# A helical minibinder on a PTS EIIA domain

The starting design is a 73-residue minibinder with three helices, set against a PTS EIIA type-1 domain-containing protein from Lactiplantibacillus mudanjiangensis. Nothing here is measured in a lab: the structures and the outcomes are all computed predictions.

Target sequence: MMKLFQRKHQLQLVAPVGGLVVDIRKSPVKTDAVGFGIEPMVGEIQAPLAGTVTQLSPQNVTIRGTHNCEVTVQLGQPEANVAFNAFSWNVAVGDHVDDSTLLANMDLNALHEANQATTITCIITNQQPSDFEIEKRGLVSQGGVIERCKIRA

Starting design: DDDDALKSFLNMDNEDFSDYKLLKAARRLLRILQRRLKKVDKSDKEKRKTIRFQMQRVKRIIAYLEDDIADEQ

The predicted pose of the binder on its target:
């Protein structure tokens, strides 16, 4: 058997959209959590991990993956835009998703016209920062692996 | 075709690309979008607006990459 099939307890987060990976500290979401941001080139946003949708709000969704890992995908700046309706969800609480599942559409043109941030922020909410050593920077296509970590059971 | 360049830029695997290579590719994409904008009929306001927003996306990426390169020096 090939050793490459022995990667247990590894969490992988993939790009939910093609664009530029940015440091989460430059994201419009103020947080001490681990994660990343993306400046999207297109508005079709897919899930960054496989899991179950556990929470949904107008601008964010929380997905619970394996090992109790929870990832919150925040669209744009916090409290940006109830008046512009620039976000639409394609999922509901209880849905199972994976990296081919459309989560949302962002109207990038409307956000730009409103001078609102378009950054997508993926926040890992229940893992230790020491479990994530690789910061992906640069350009990524949708589904490209951004972070790899080993999660202890 | 200009759409091929957009698709190529979005599909770049950046694990093998330096910030300098990414910056060069982003600047090329901006030039392609500028030429595309010049070819669109001036009365087609929606298509021209869409291209201008795509250019703004690329300009933000260029600014981020330029800033990131400067911080490494």
């Amino acid at each position: 058997m090939m050793k490459l099939f022995q990667r247990k307890h590894q969490l992988q987060l993939v790009a939910p959209v093609g664009g530029l990976v940015v440091d989460i500290r430059k994201s419009p979401v103020k947080t001490d959590a681990v994660g990343f941001g993306i400046e999207p080139m297109v508005g079709e946003i897919q899930a960054p991990l496989a899991g179950t949708v556990t929470q949904l709000s107008p601008q964010n969704v929380t997905i619970r993956g394996t090992h109790n890992c929870e990832v919150t995908v925040q669209l744009g700046q916090p409290e940006a835009n109830v008046a512009f309706n620039a976000f639409s969800w394609n999922v509901a609480v209880g849905d199972h998703v994976d990296d081919s599942t459309l989560l949302a559409n962002m109207d990038l043109n409307a956000l730009h016209e409103a001078n609102q941030a378009t950054t997508i922020t993926c926040i890992i909410t229940n893992q230790q920062p020491s479990d994530f050593e690789i910061e992906k920077r640069g350009l990524v296509s949708q589904g490209g692996v951004i972070e790899r970590c080993k999660i202890r059971a | 075709d200009d759409d091929d360049a957009l698709k190529s830029f979005l599909n770049m695997d950046n694990e093998d690309f330096s910030d300098y290579k990414l910056l060069k590719a982003a600047r090329r994409l901006l030039r392609i979008l500028q030429r595309r904008l010049k070819k669109v009929d001036k009365s087609d306001k929606e298509k021209r607006k869409t291209i201008r927003f795509q250019m703004q996306r690329v300009k933000r990426i260029i600014a981020y990459l330029e800033d990131d390169i400067a911080d490494e020096q």

At the start, the binder's Phe9, Met12 and Leu22 gather around the target's Leu139, while Leu10 rests on the target's Gly18 and Met41. Helix 3 runs from the target's helical residues Asn109, His112 and Glu113, past Met41 and Leu20, to Lys26. Each trial makes one substitution in the binder and compares the result with the best design so far.

## Along helix 3

Does Y64R bring a gain, a loss or no change? The prediction is a large gain. Tyr64 lies against the target's Leu20, Val22 and Lys26. Arginine still touches Leu20 and Val22, and adds a salt bridge to Glu39 and hydrogen bonds to Thr119 and the Lys26 backbone. Its long stem and charged tip seem well matched to a site where nonpolar and polar groups meet. Y64R is carried forward.

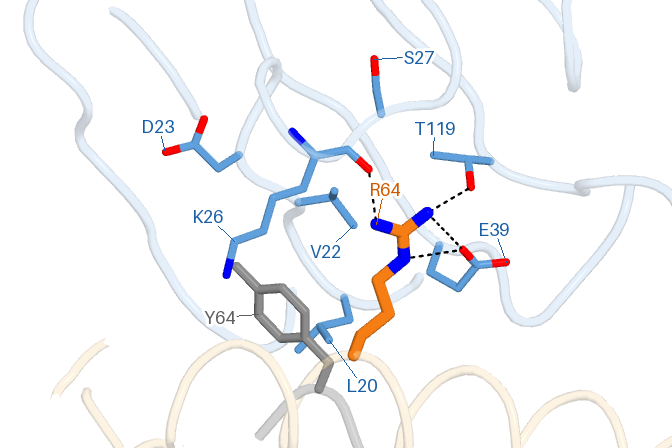
Y64R among the target's Leu20, Val22, Lys26, Glu39 and Thr119, with the old side chain gray, the new one orange and target residues blue. Each close-up shows one of several predicted models, with close polar atoms joined by dashes; the text counts only contacts that most of the models share.

Is binding preserved, improved or reduced after F53Q? It is predicted to improve. Phe53 touches the target's Asn109 and Glu113, whereas glutamine gives up Glu113 and hydrogen-bonds to Asn109, amide to amide. Across the interface, the binder's Asn11 and Asn14 gain hydrogen bonds to the target's Ser141 and Leu139 backbone, so the benefit may not be purely local. F53Q is kept.

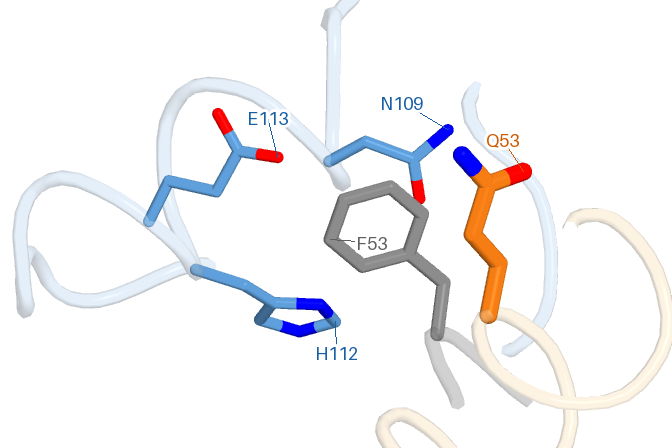
F53Q beside the target's Asn109, His112 and Glu113.

## Helix 2 and the arginines of helix 3

Would L22I hurt the binder's grip? Yes, it is expected to weaken binding. Leu22, in helix 2, leans on the target's Leu139, and isoleucine keeps that contact while also reaching Gly138. However, the nearby loop shifts: the binder's Asn11 and Asn14 lose their hydrogen bonds and Asp13 makes others. Branching close to the backbone may suit this position poorly.

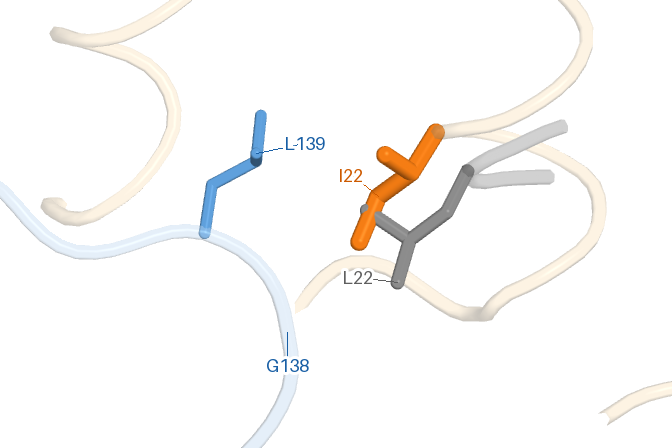
L22I next to the target's Gly138 and Leu139.

How should R60Y rank against the best design so far? Far below it, by prediction. Arg60 lies against the target's Glu39 and hydrogen-bonds to His112, Thr118 and the Gln116 backbone. Tyrosine only touches His112. A stiff, neutral ring is probably a poor replacement for a flexible positive side chain beside a glutamate.

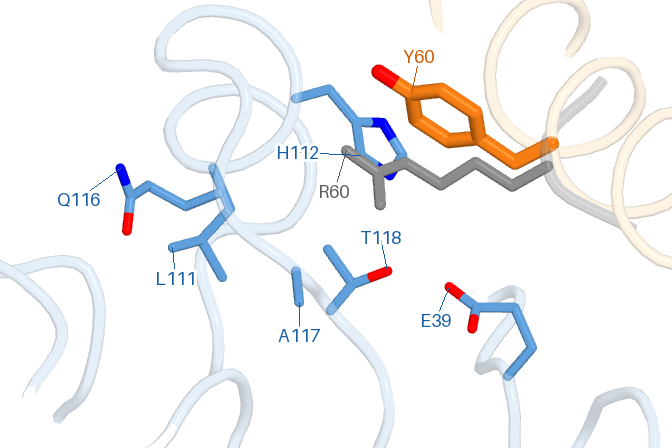
R60Y with the target's Glu39, His112, Gln116 and Thr118.

Does R64K improve recognition of the target? No, predicted recognition worsens. Lysine keeps the positive charge and still touches the target's Glu39, but the salt bridge, the Val22 contact and the hydrogen bonds to Thr119 and Lys26 all go. Charge alone appears insufficient here, perhaps because only arginine's broad guanidinium group can reach these partners together.

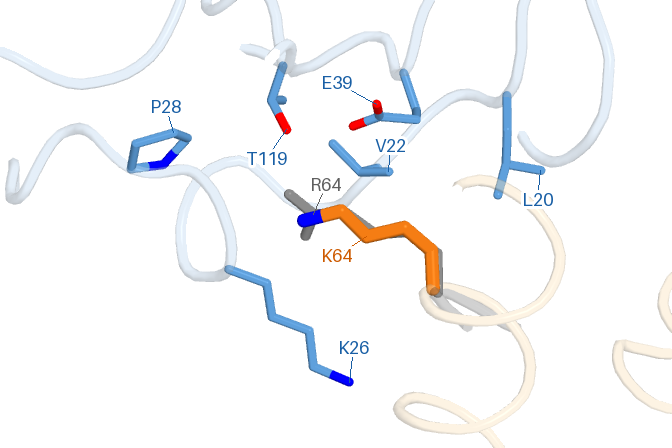
R64K amid the target's Val22, Lys26, Glu39 and Thr119.

Is R57K a gain, a loss or neither? It is a large computed loss. Arg57 rests on the target's Met41 and Leu108 and hydrogen-bonds to Asn109 and the Met41 backbone. The lysine variant has no reliably predicted binding arrangement, so its contacts cannot be read. Arginine's reach and spread of hydrogen-bond donors may help hold helix 3 in place.

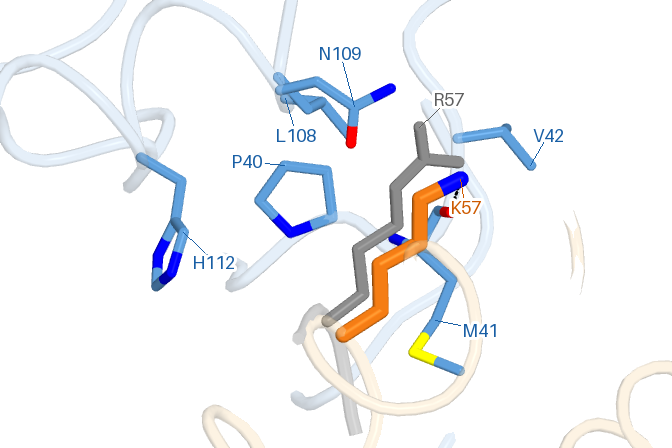
R57K near the target's Met41, Leu108 and Asn109.

Does L22T preserve, improve or reduce binding? Modelled binding is reduced. Threonine touches the target's Leu139 as leucine does, and the only contact lost is a distant one, between the binder's Arg60 and the target's Thr118. The contacts explain little, though threonine shares isoleucine's early branching, which is less favorable in a helix.

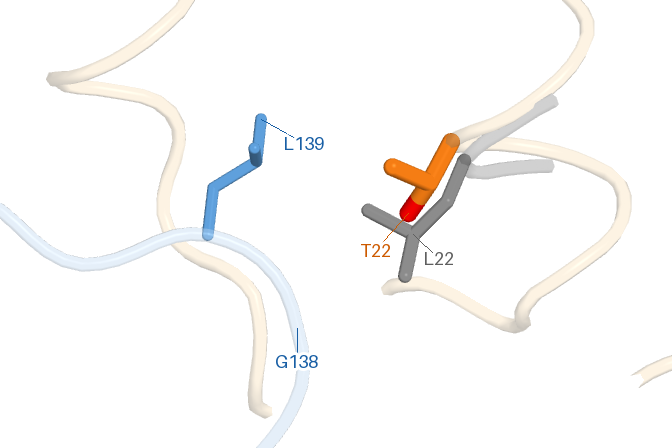
L22T alongside the target's Gly138 and Leu139.

## The nonpolar face of helix 1

Would L6W loosen the binder's hold? Yes, a weaker hold is predicted. Both leucine and tryptophan touch the target's Met41. With the larger ring, the binder's Phe9 also meets Met41, but Leu10 slips off the target's Gly19 and Asn11 loses its hydrogen bond to Ser141. The extra bulk may nudge helix 1 out of position.

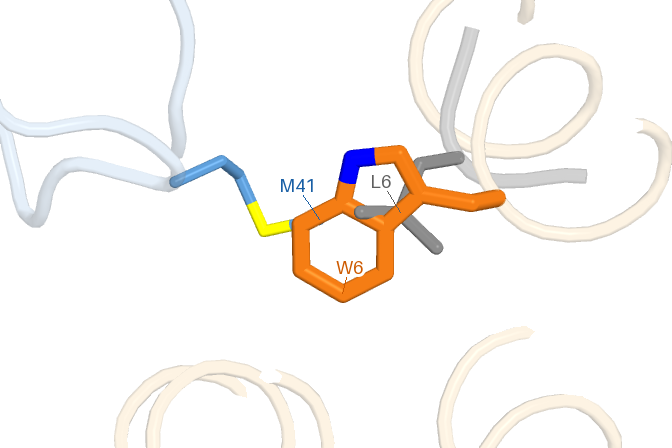
L6W against the target's Met41.

Where does L10F stand relative to the best design so far? It is computed to fall far below. Leu10 covers the target's Gly18, Gly19 and Met41, and phenylalanine covers the same residues. A hydrogen bond to the target's Ser141 now comes from the backbone of Phe10 instead of from Asn11. So small a change hardly explains the drop, although a rigid ring may fit badly against the backbone that the glycines expose.

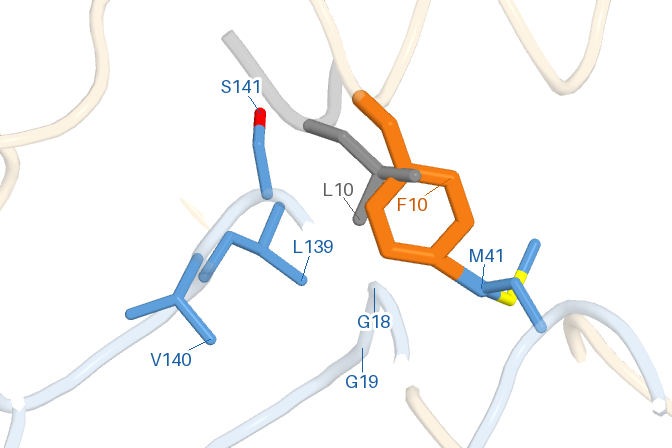
L10F over the target's Gly18, Gly19, Met41 and Ser141.

Is the target recognized better with F9M? No, recognition is predicted to be much worse. Phe9 presses on the target's Leu139, and with methionine the binder cannot be placed on the target with any certainty. Methionine is also nonpolar, which suggests that the ring's shape and stiffness matter, either for that contact or for the binder's own fold.

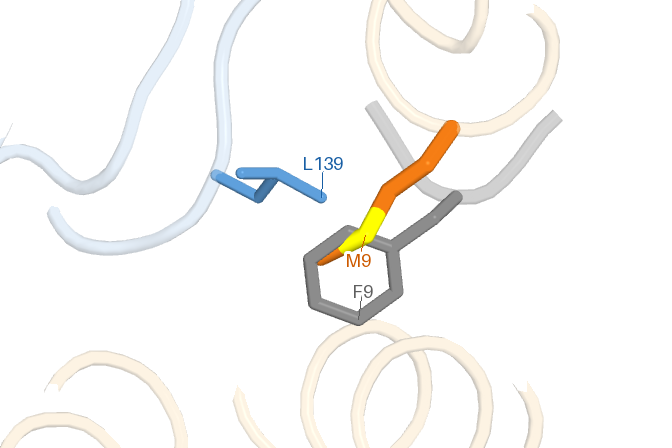
F9M beside the target's Leu139.

## Charged residues on helix 3

Gain, loss or no change from D71H? A loss is predicted. Asp71, near the binder's C-terminus, forms a salt bridge with the target's Lys26, while histidine makes no lasting contact with the target. The negative charge seems useful even at this outer edge.

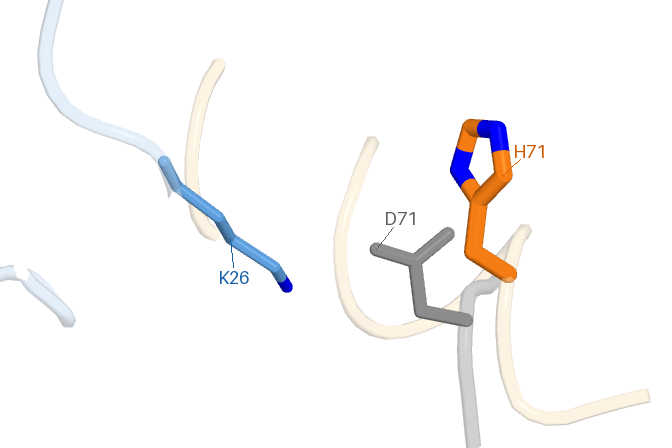
D71H near the target's Lys26.

Is binding maintained, strengthened or weakened by D68W? It is expected to weaken greatly. Asp68 also pairs with the target's Lys26. Tryptophan instead lies across Leu20, Val21 and Val22, and the binder's neighboring Asp67 loses its own salt bridge to Lys26. The added nonpolar contact apparently cannot repay the lost charge pairing.

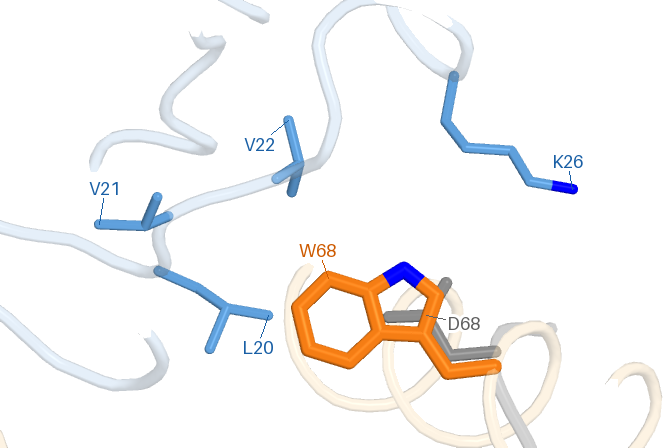
D68W with the target's Leu20, Val21, Val22 and Lys26.

Would R60E harm the binder's grip? Yes, the predicted grip is much weaker. Glutamate loses Arg60's hydrogen bonds and puts a negative charge close to the target's Glu39. The binder's Arg57 also loses its hydrogen bonds to the target's Met41 and Asn109. Repulsion is the likely cause, with effects that spread along the helix.

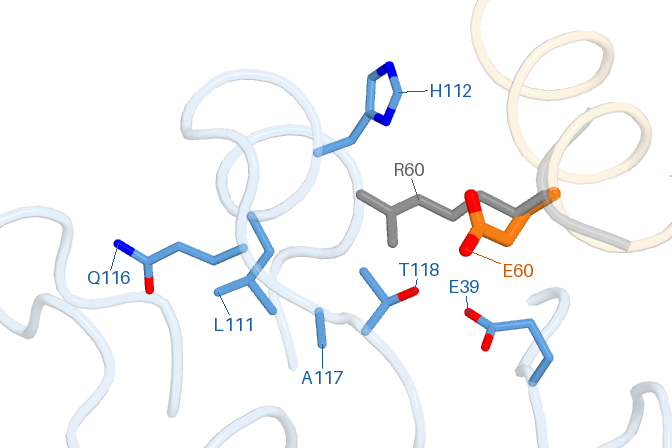
R60E facing the target's Glu39, His112, Gln116 and Thr118.

## Around the target's Met41 and Leu139

How does L6V rank against the best design so far? It is predicted to rank above it. Valine keeps leucine's contact with the target's Met41, and the differences appear elsewhere. The binder's Leu10 reaches the target's Ser141, Met12 meets Leu139, and the Phe17 backbone hydrogen-bonds to Arg137, although Gln56 and Arg60 lose hydrogen bonds to His112. Together with the tryptophan result, this suggests that less bulk lets helix 1 and the following loop settle better. L6V joins Y64R and F53Q.

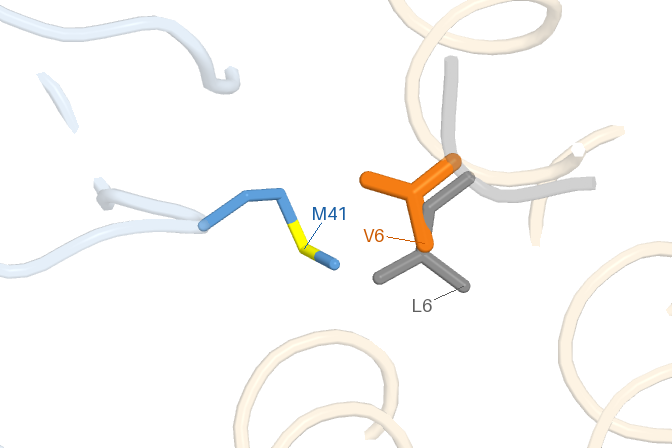
L6V against the target's Met41.

With Val6 in place, does R57K improve recognition? No, modelled recognition worsens sharply. Arg57 here touches the target's Met41 and Leu108 and hydrogen-bonds to the Met41 backbone, and lysine again leaves the complex without a dependable structure. Arg57 has no hydrogen bond to the target's Asn109 in this background, so that bond is unlikely to be the whole reason arginine is favored.

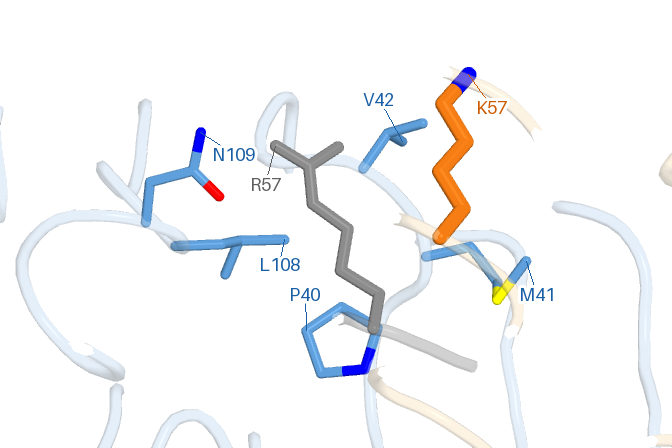
R57K among the target's Pro40, Met41, Leu108 and Asn109.

Does F9D give a gain, a loss or no change? A large loss is computed. Aspartate replaces the ring that meets the target's Leu139 with a short, charged group, and no trustworthy placement of the binder emerges. A charge is usually costly in a nonpolar cluster, but since methionine also fares badly, losing the ring may be enough.

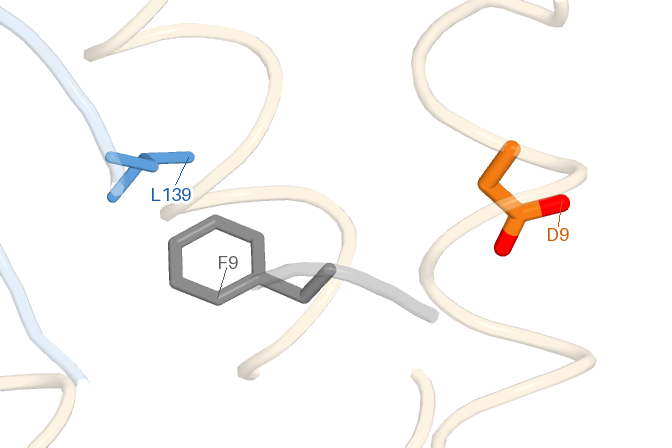
F9D beside the target's Leu139, with the variant laid onto the earlier design's pose.

## The middle of helix 3

Is binding preserved, improved or reduced following R60K? It is predicted to be roughly preserved. Lysine stays against the target's Glu39 but drops arginine's hydrogen bonds to Thr118 and the Gln116 backbone. Given the tyrosine and glutamate results, positive charge near Glu39 seems to matter more than those bonds. With no gain, Arg60 stays.

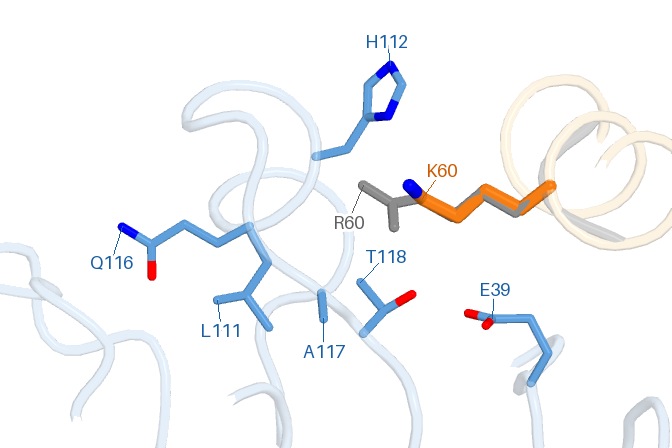
R60K with the target's Glu39, Gln116 and Thr118.

Would I61L weaken the binder's hold? Yes, and by a wide predicted margin. Ile61 sits among the target's Leu20, Glu39 and Met41, and leucine keeps Leu20 and Met41 but loses Glu39. The contacts that the binder's Met12 and Phe17 gained with L6V also disappear. The two side chains are isomers, so shape is the probable cause, with a small central misfit disturbing distant contacts.

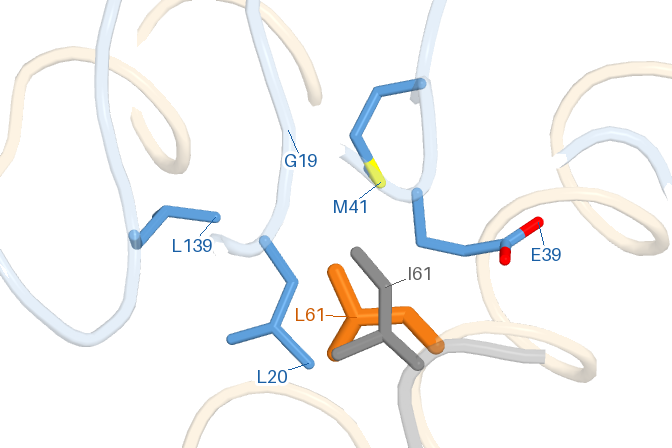
I61L among the target's Leu20, Glu39 and Met41.

Where does the reversal Q53F rank against the best design so far? About level, by prediction. Gln53 now touches the target's Asn109 without a hydrogen bond, while phenylalanine reaches Val42, Leu108 and Asn109. The binder's Arg57 trades its bond to the target's Met41 backbone for one to Pro40 and a salt bridge with Glu39. Glutamine's earlier advantage thus seems to depend on the surrounding design. Gln53 is retained.

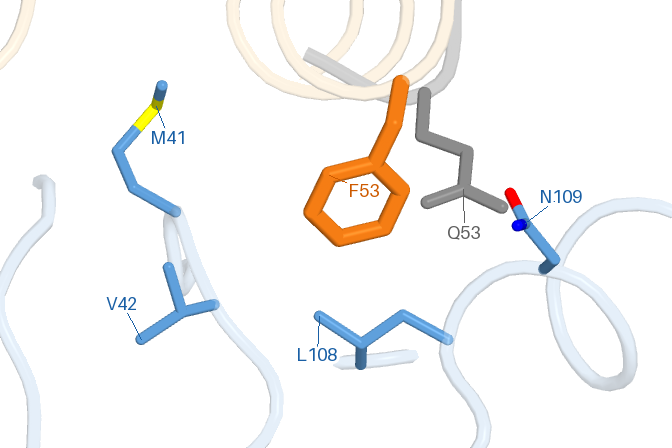
Q53F near the target's Met41, Val42, Leu108 and Asn109.

## What the target asks of a binder

The best design overall is L6V/F53Q/Y64R, which has a confidently modelled interface and is predicted to bind far better than the start.

Final design: DDDDAVKSFLNMDNEDFSDYKLLKAARRLLRILQRRLKKVDKSDKEKRKTIRQQMQRVKRIIARLEDDIADEQ

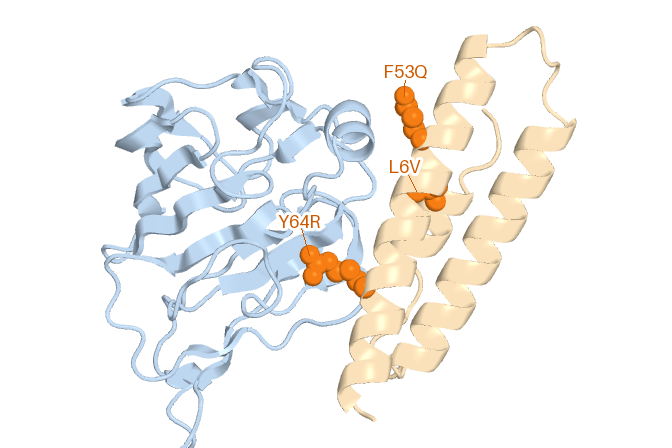
The whole final complex, with the target pale blue, the binder pale orange and the side chains that differ from the start as orange spheres.

The predictions favor closely fitted nonpolar side chains around the target's Leu139, Met41 and Leu20: phenylalanine at binder position 9, leucine at 10 and 22, isoleucine at 61 and a small valine at 6. They disfavor larger rings at 6 and 10, and even conservative swaps at 9, 22 and 61.

On helix 3, they favor arginine specifically at 57 and 64, where it reaches the target's backbone as well as its side chains. Position 60 takes arginine or lysine beside the target's Glu39, but neither tyrosine nor glutamate. Position 53 is more forgiving, accepting glutamine or phenylalanine in the final background. Aspartates at 68 and 71 are best left facing the target's Lys26, and trading the charge at 68 for more nonpolar contact is predicted to cost heavily.